# Mutating a minibinder against acyloxyacyl hydrolase

The target is acyloxyacyl hydrolase from the Alteromonas/Salinimonas group.

Target sequence: MKKKHTYAVGSFALITALTALPSYAQSQSQDKFGELKVGAAIWNVMDDADRSAAHVAYIHKPLKRFYGIQPSALVIWADEGQHYYSLGAHKELYRNGRFFTSIAFHAGLVDSPEELGDNVEFYSALSAHYQLTERWAVEAEIGHISNGGLGETNPGSEGITLSLRYKL

Starting binder: MAKKGKGGKGKKKKKKKKKKLKKKLIRLFFKYQLILIVAIYVTAFVEYFAEENGIENEEVLDEVEEVAEKAMKETLKEMEKVIKEMQ

Structure prediction before any mutation:
């Protein structure tokens, strides 16, 4: 049995604390936009690893008014008809040359195979990236999705995603 | 990613109060994150729209930032209060 509340609280505390830290990210970009991300994921990795999904996201340019935090939108299309639609934030944590790490937090809605209605779910993630060219990077990400204890049950899930990111 | 179905109960008055405080803390944490998400989206939209139309936006963005920071700080103070109550 998993202790979902402990993991969720830890992820939220990390993102909150990072809003106060100075950023190593390039916040003086002259770009108007940010990056597109397309990835493939395996979910339920702490159990049977029995779900696959595609992740598609837009990660906007860092906002200097908000400590280099990047507005973002994330869609996850899982097998067996489950879809997740979310808005959130990304923050670069560390950079050494071409290598950099980030955290992310999204709030969104998941539909279900039995209903057209949605459930509120939160996605928290930690990622590592390697910049291949000026426009392309590869990404590995670990993530956690749960309803944060707002539902009657909170089974949650952990996933691993490998992605390409493209600077617009 | 599917939700897995996936207990333990007991005790009396102290456990029920601590459980209520944990739920309140989690809700405050989500409130903080949602305020942040709304603020950064509004900022991004205003910046893009103003730049495309050659409009000055500094005063509007300063107000958005100021309101958001105040709300986030108030939420953090509420979280600190709950944490002290749990001790």
């Amino acid at each position: 049995m998993k202790k979902k509340h402990t993991y969720a609280v830890g992820s939220f505390a990390l993102i909150t604390a990072l809003t106060a830290l100075p950023s190593y990210a390039q916040s003086q970009s002259q770009d108007k936009f940010g990056e597109l991300k397309v990835g493939a994921a395996i979910w339920n990795v702490m159990d049977d690893a029995d779900r696959s999904a595609a992740h598609v996201a837009y990660i906007h340019k860092p906002l200097k008014r908000f400590y280099g935090i990047q507005p973002s939108a994330l869609v996850i299309w899982a097998d067996e008809g489950q879809h997740y639609y979310s808005l959130g934030a990304h923050k670069e944590l560390y950079r050494n040359g071409r290598f950099f790490t980030s955290i992310a937090f999204h709030a969104g809605l998941v539909d279900s195979p039995e209903e057209l209605g949605d459930n509120v779910e939160f996605y928290s993630a930690l990622s590592a990236h390697y910049q291949l060219t000026e426009r392309w990077a590869v990404e590995a990400e670990i993530g956690h999705i749960s309803n944060g204890g707002l539902g009657e049950t909170n089974p949650g899930s952990e996933g691993i995603t490998l992605s390409l990111r493209y600077k617009l | 990613m599917a939700k897995k179905g996936k207990g333990g109960k007991g005790k009396k008055k102290k456990k029920k109060k601590k459980k209520k405080l944990k739920k309140k803390l989690i809700r405050l944490f989500f409130k903080y994150q949602l305020i942040l998400i709304v603020a950064i989206y509004v900022t991004a939209f205003v910046e893009y729209f103003a730049e495309e139309n050659g409009i000055e936006n500094e005063e509007v963005l300063d107000e958005v930032e100021e309101v958001a920071e105040k709300a986030m700080k108030e939420t953090l103070k509420e979280m600190e209060k709950v944490i002290k109550e749990m001790q």

Every structure and binding outcome here is a computer prediction, not a measurement.

## Round 1: Ala2 to Ile, Tyr41 to Arg

What happens when the binder's first helix takes Ile2 and Arg41?

Prediction: The variant comes out far behind the starting design, our baseline, with no reliable placement. Binder Ala2 has no lasting contact, but Tyr41 lies against target Pro71, Ser72 and Leu87. A charge probably suits that largely nonpolar patch poorly.

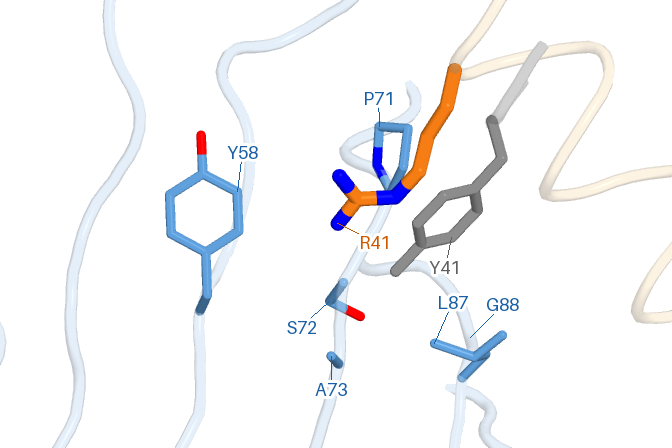
Binder Tyr41 to Arg near target Pro71, Ser72 and Leu87, with the old side chain gray, the new orange and target residues blue. Throughout, dashed lines are the polar contacts of just the one model drawn; a bond that most other predictions lack is treated as absent in the text.

## Round 2: Lys3 to Ala, Ile40 to Tyr

How do Ala3 and a bulkier Tyr40 fare?

Prediction: They fall far behind, leaving the binding mode uncertain. Binder Lys3 makes no regular contact, whereas Ile40 nestles among target Leu63, Phe66, Ile69, Pro71 and Ala89. Tyrosine may be too large there.

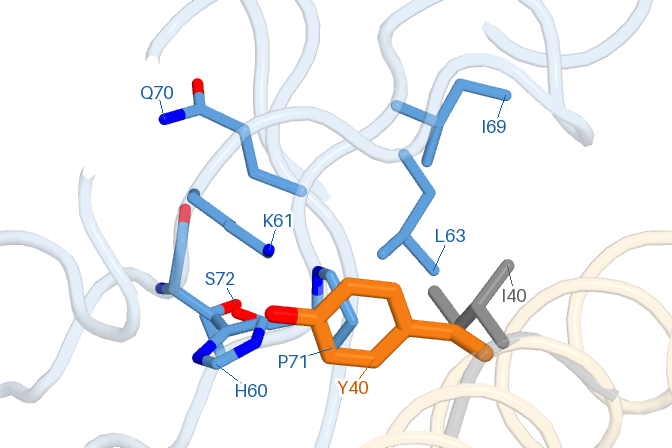
Binder Ile40 to Tyr, overlaid on the baseline pose, near target Leu63, Ile69 and Pro71.

## Round 3: Lys3 to Arg, Ala44 to Gln

What about Arg3 with Gln44?

Prediction: This pair also lands far behind, without a convincing fit. Binder Ala44 only grazes target His60, Leu63 and Pro71, but the gap may not accommodate a longer, polar side chain.

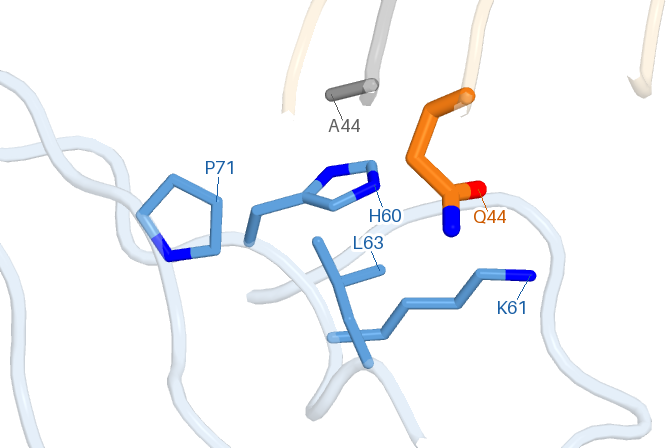
Binder Ala44 to Gln beside target His60, Leu63 and Pro71.

## Round 4: Tyr41 to Phe

What does removing the hydroxyl of binder Tyr41 do?

Prediction: Phe41 comes out ahead and joins the baseline. Hydrogen bonds to the backbone of target Ser72 and Ala73 disappear, while the ring still meets Pro71, Ser72 and Leu87. Those bonds perhaps fail to repay the cost of taking the hydroxyl out of water.

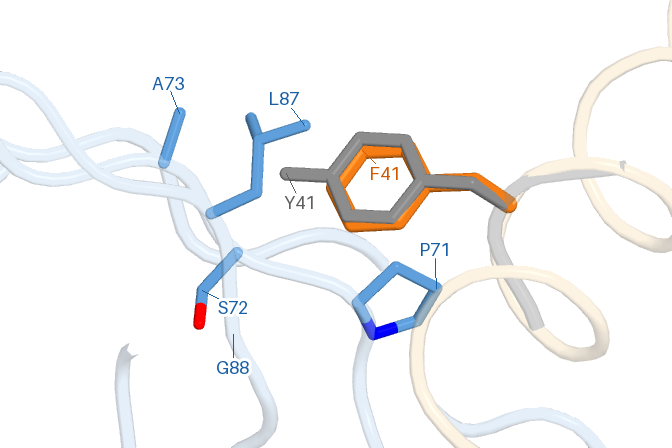
Binder Tyr41 to Phe beside target Pro71, Ser72, Ala73 and Leu87.

## Round 5: Lys22 to Glu, Leu61 to Tyr

Where do Glu22 and, on the second helix, Tyr61 leave the binder?

Prediction: Behind the baseline. Position 22 stays out of steady contact, Tyr61 rests on target Arg65 as leucine does, and binder Ala68 gains target Phe66. These contacts do not explain the drop.

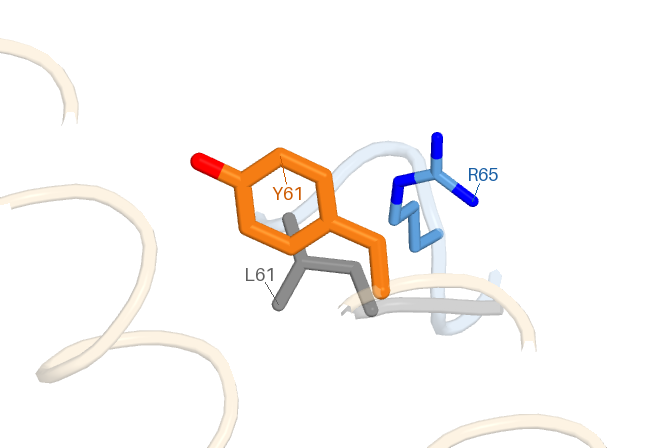
Binder Leu61 to Tyr beside target Arg65.

## Round 6: Glu58 to Asp

Does shortening binder Glu58 to Asp matter?

Prediction: The variant is about level, so Glu58 stays. Either acid forms a salt bridge with target Arg65, suggesting some latitude in length.

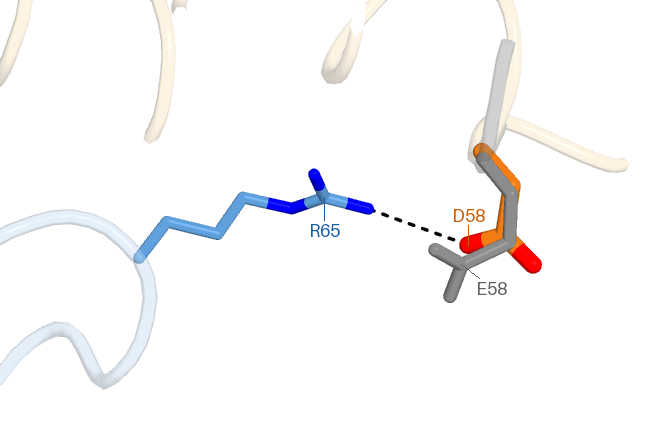
Binder Glu58 to Asp beside target Arg65.

## Round 7: Tyr32 to Gln, Glu65 to Lys

What follows from Gln32 and a charge reversal to Lys65?

Prediction: The pair moves ahead, and both are kept. Binder position 32 lets go of target Thr16 and Thr19. Binder position 65 trades its salt bridge with target Arg65 for packing and a hydrogen bond to that residue's backbone, and still touches Phe66. Binder Phe29 and Tyr48 gain target Phe105 and Lys32, respectively. Neither mutation can claim the credit alone.

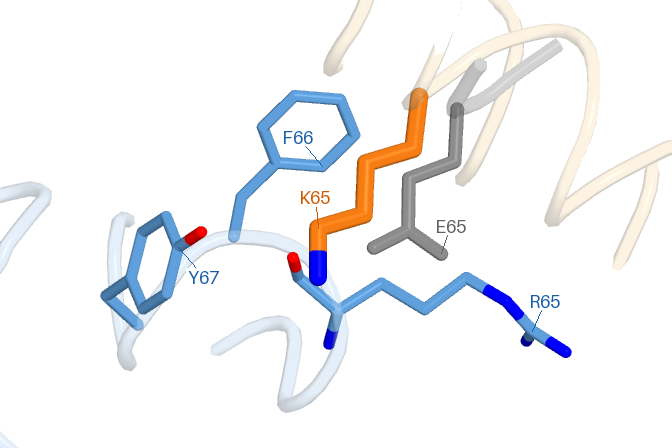
Binder Glu65 to Lys beside target Arg65, Phe66 and Tyr67.

## Round 8: Gln32 to Phe, Tyr48 to Glu

Suppose the binder gains a ring with Phe32 and loses one with Glu48?

Prediction: It comes out behind. Phe32 finds no stable partner. Position 48 leaves target Lys32 and Phe33 for His60 and a salt bridge with Lys61. The binder shifts, and its Glu52 loses the bridge to target Lys32, suggesting that Tyr48 helps anchor this end.

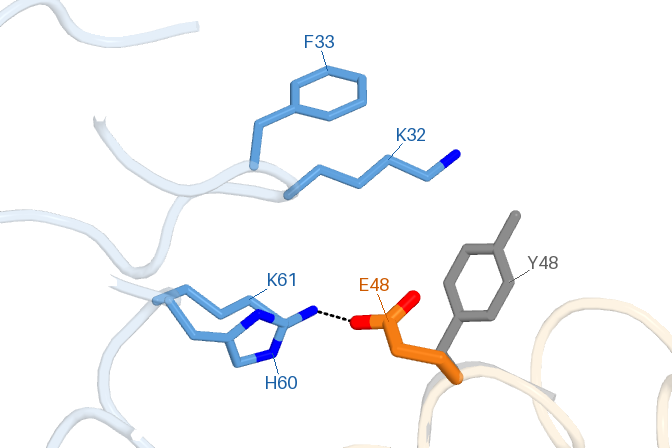
Binder Tyr48 to Glu among target Lys32, Phe33, His60 and Lys61.

## Round 9: Ile40 to Ser, Glu58 to Asp

How does a small Ser40 do alongside Asp58?

Prediction: The result is roughly a tie, and neither is kept. Ser40 retains only target Phe66 and Pro71, while binder Leu36 picks up Phe66 and binder Ala44 picks up Leu63. Neighbours may be compensating for the lost packing.

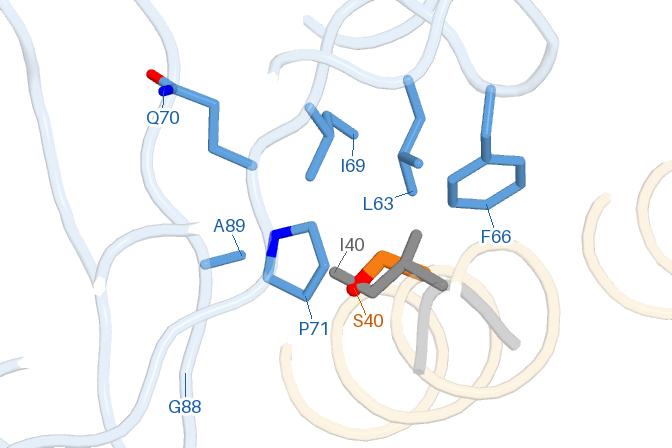
Binder Ile40 to Ser among target Leu63, Phe66, Ile69 and Pro71.

## Round 10: Met79 to Ile, Met86 to Leu

What changes with Ile79 and Leu86, late in the second helix?

Prediction: Very little, and the baseline stands. Binder position 79 loses target Phe12, which binder Phe30 now touches, and position 86 has no regular partner either way. Neither methionine appears essential.

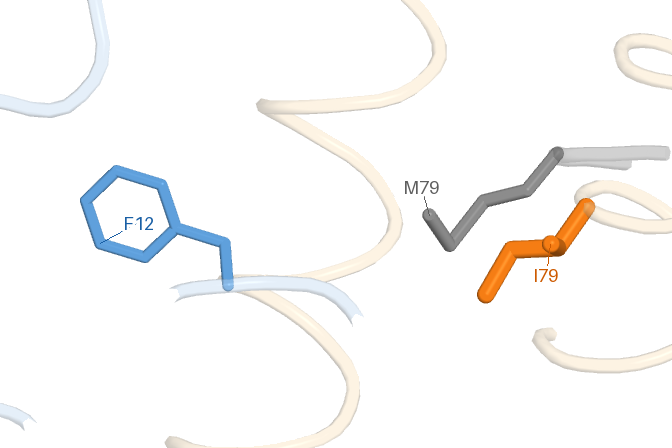
Binder Met79 to Ile beside target Phe12.

## Round 11: Leu36 to Val, Leu61 to Gln

What if two binder leucines become Val36 and Gln61?

Prediction: The design falls behind. Position 36 exchanges target Ile69 for Thr19, and binder Phe29 loses target Phe105. Gln61 adds a hydrogen bond to target Arg65, and binder Glu47 bridges to target Lys61, but the lost nonpolar packing may matter more.

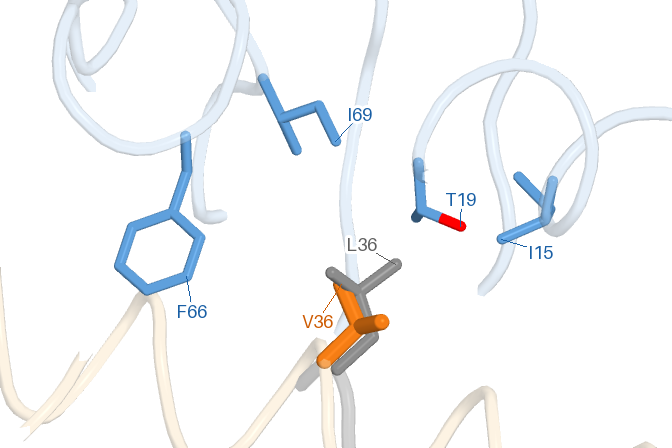
Binder Leu36 to Val near target Thr19, Phe66 and Ile69.

## Round 12: Ile40 to Ser, Leu61 to Tyr

How do Ser40 and Tyr61 behave together?

Prediction: They come out ahead and enter the baseline. Ser40 touches target Phe66 and Pro71, with binder Leu36 and Ala44 again filling in. Target Arg65 lies against binder Tyr61 and now Thr43, but loses binder Asp62 and Lys65.

Neither mutation wins in its earlier pairing, so their effect seems to depend on the surrounding sequence. The contacts do not settle why.

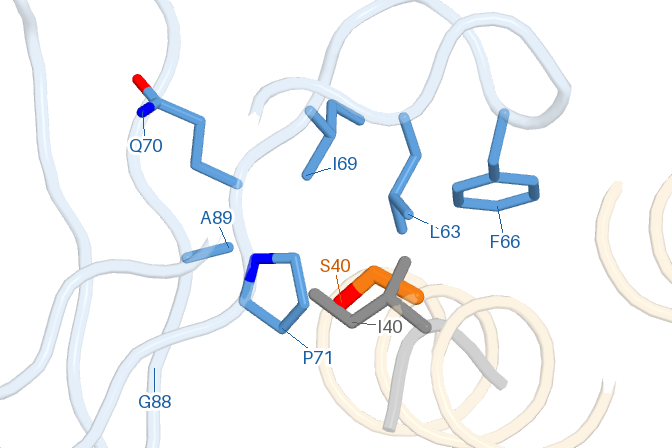
Binder Ile40 to Ser among target Leu63, Phe66, Ile69 and Pro71.

## Round 13: Phe29 to Gln, Tyr61 to Met

What comes of replacing two binder rings with Gln29 and Met61?

Prediction: The variant drops far behind and cannot be placed reliably. In the baseline, Phe29 brushes target Phe105 and Tyr61 leans on target Arg65. Losing either ring, or both, could be responsible.

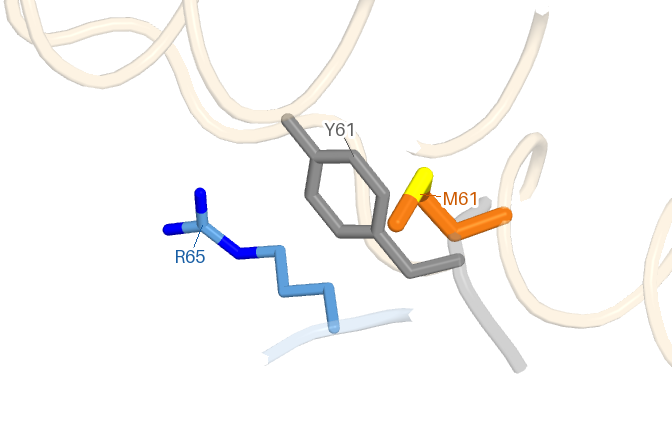
Binder Tyr61 to Met, overlaid on the baseline pose, beside target Arg65.

## Round 14: Phe30 to Asn, Ser40 to Val

Where does a polar Asn30 with a nonpolar Val40 land?

Prediction: About even, leaving the baseline unchanged. Asn30 keeps target Phe122 but loses Gly148, while Val40 adds target Leu63 and Ile69. The effects may cancel, or both may be small.

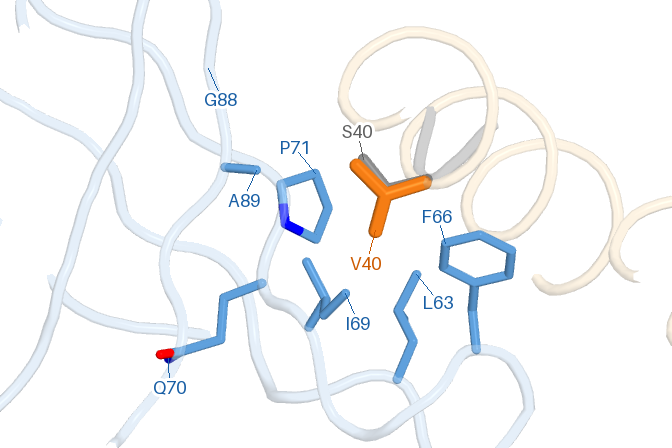
Binder Ser40 to Val, with the baseline overlaid on the new pose, among target Leu63, Phe66, Ile69 and Pro71.

## Round 15: Phe29 to Leu, Leu36 to Arg

How does the binder respond to Leu29 and Arg36?

Prediction: It comes out far behind, with no dependable bound arrangement. Arginine replaces a leucine resting on target Phe66, plausibly putting charge on a greasy surface. However, binder Phe29 also loses its ring, so the cause remains open.

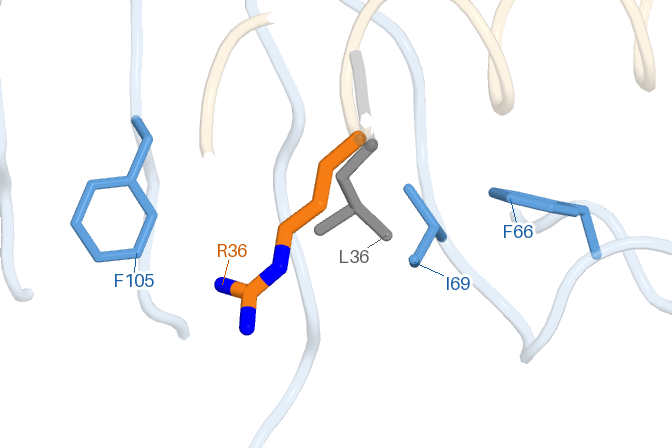
Binder Leu36 to Arg, overlaid on the baseline pose, near target Phe66, Ile69 and Phe105.

## What does this target want?

The best design comes from round 12 and finishes far ahead of the start in the prediction. It carries Tyr32 to Gln, Ile40 to Ser, Tyr41 to Phe, Leu61 to Tyr and Glu65 to Lys.

Final binder: MAKKGKGGKGKKKKKKKKKKLKKKLIRLFFKQQLILIVASFVTAFVEYFAEENGIENEEVYDEVKEVAEKAMKETLKEMEKVIKEMQ

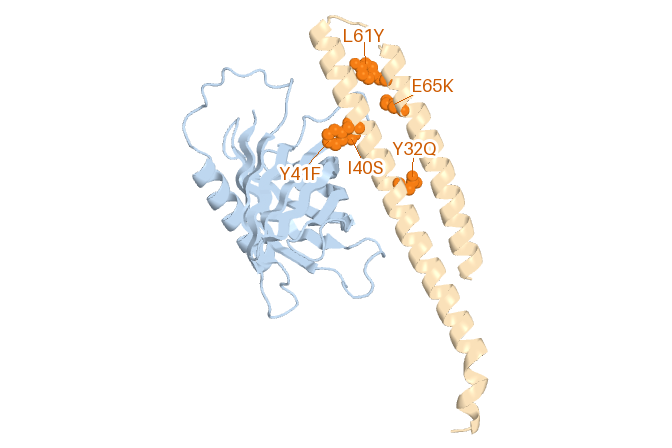
The final complex, with the target pale blue, the binder pale orange and mutated side chains as orange spheres.

The predictions favor a largely nonpolar first helix against the target's strands. Binder Phe30 meets Phe122, binder Ile37 meets Gly88 and Phe105, and binder Phe41 covers Pro71 and Leu87. Phe41 is the only gain isolated by a single mutation. Position 40 accepts serine, valine or isoleucine.

On the target's loops, the favored design surrounds Phe66 with binder Leu36, Ala39, Ser40, Thr43, Lys65 and Ala68. It offers target Arg65 a ring, Tyr61, alongside the acids Glu47 and Glu58, and sets binder Tyr48 against target Lys32 and Phe33. Tyr61 comes out ahead only in the design that also has Ser40.

Although the evidence comes from paired mutations, the predictions favor avoiding arginine at binder positions 36 and 41, a large ring at 40, glutamine at 44, an acid at 48, and loss of Phe29 or Leu36.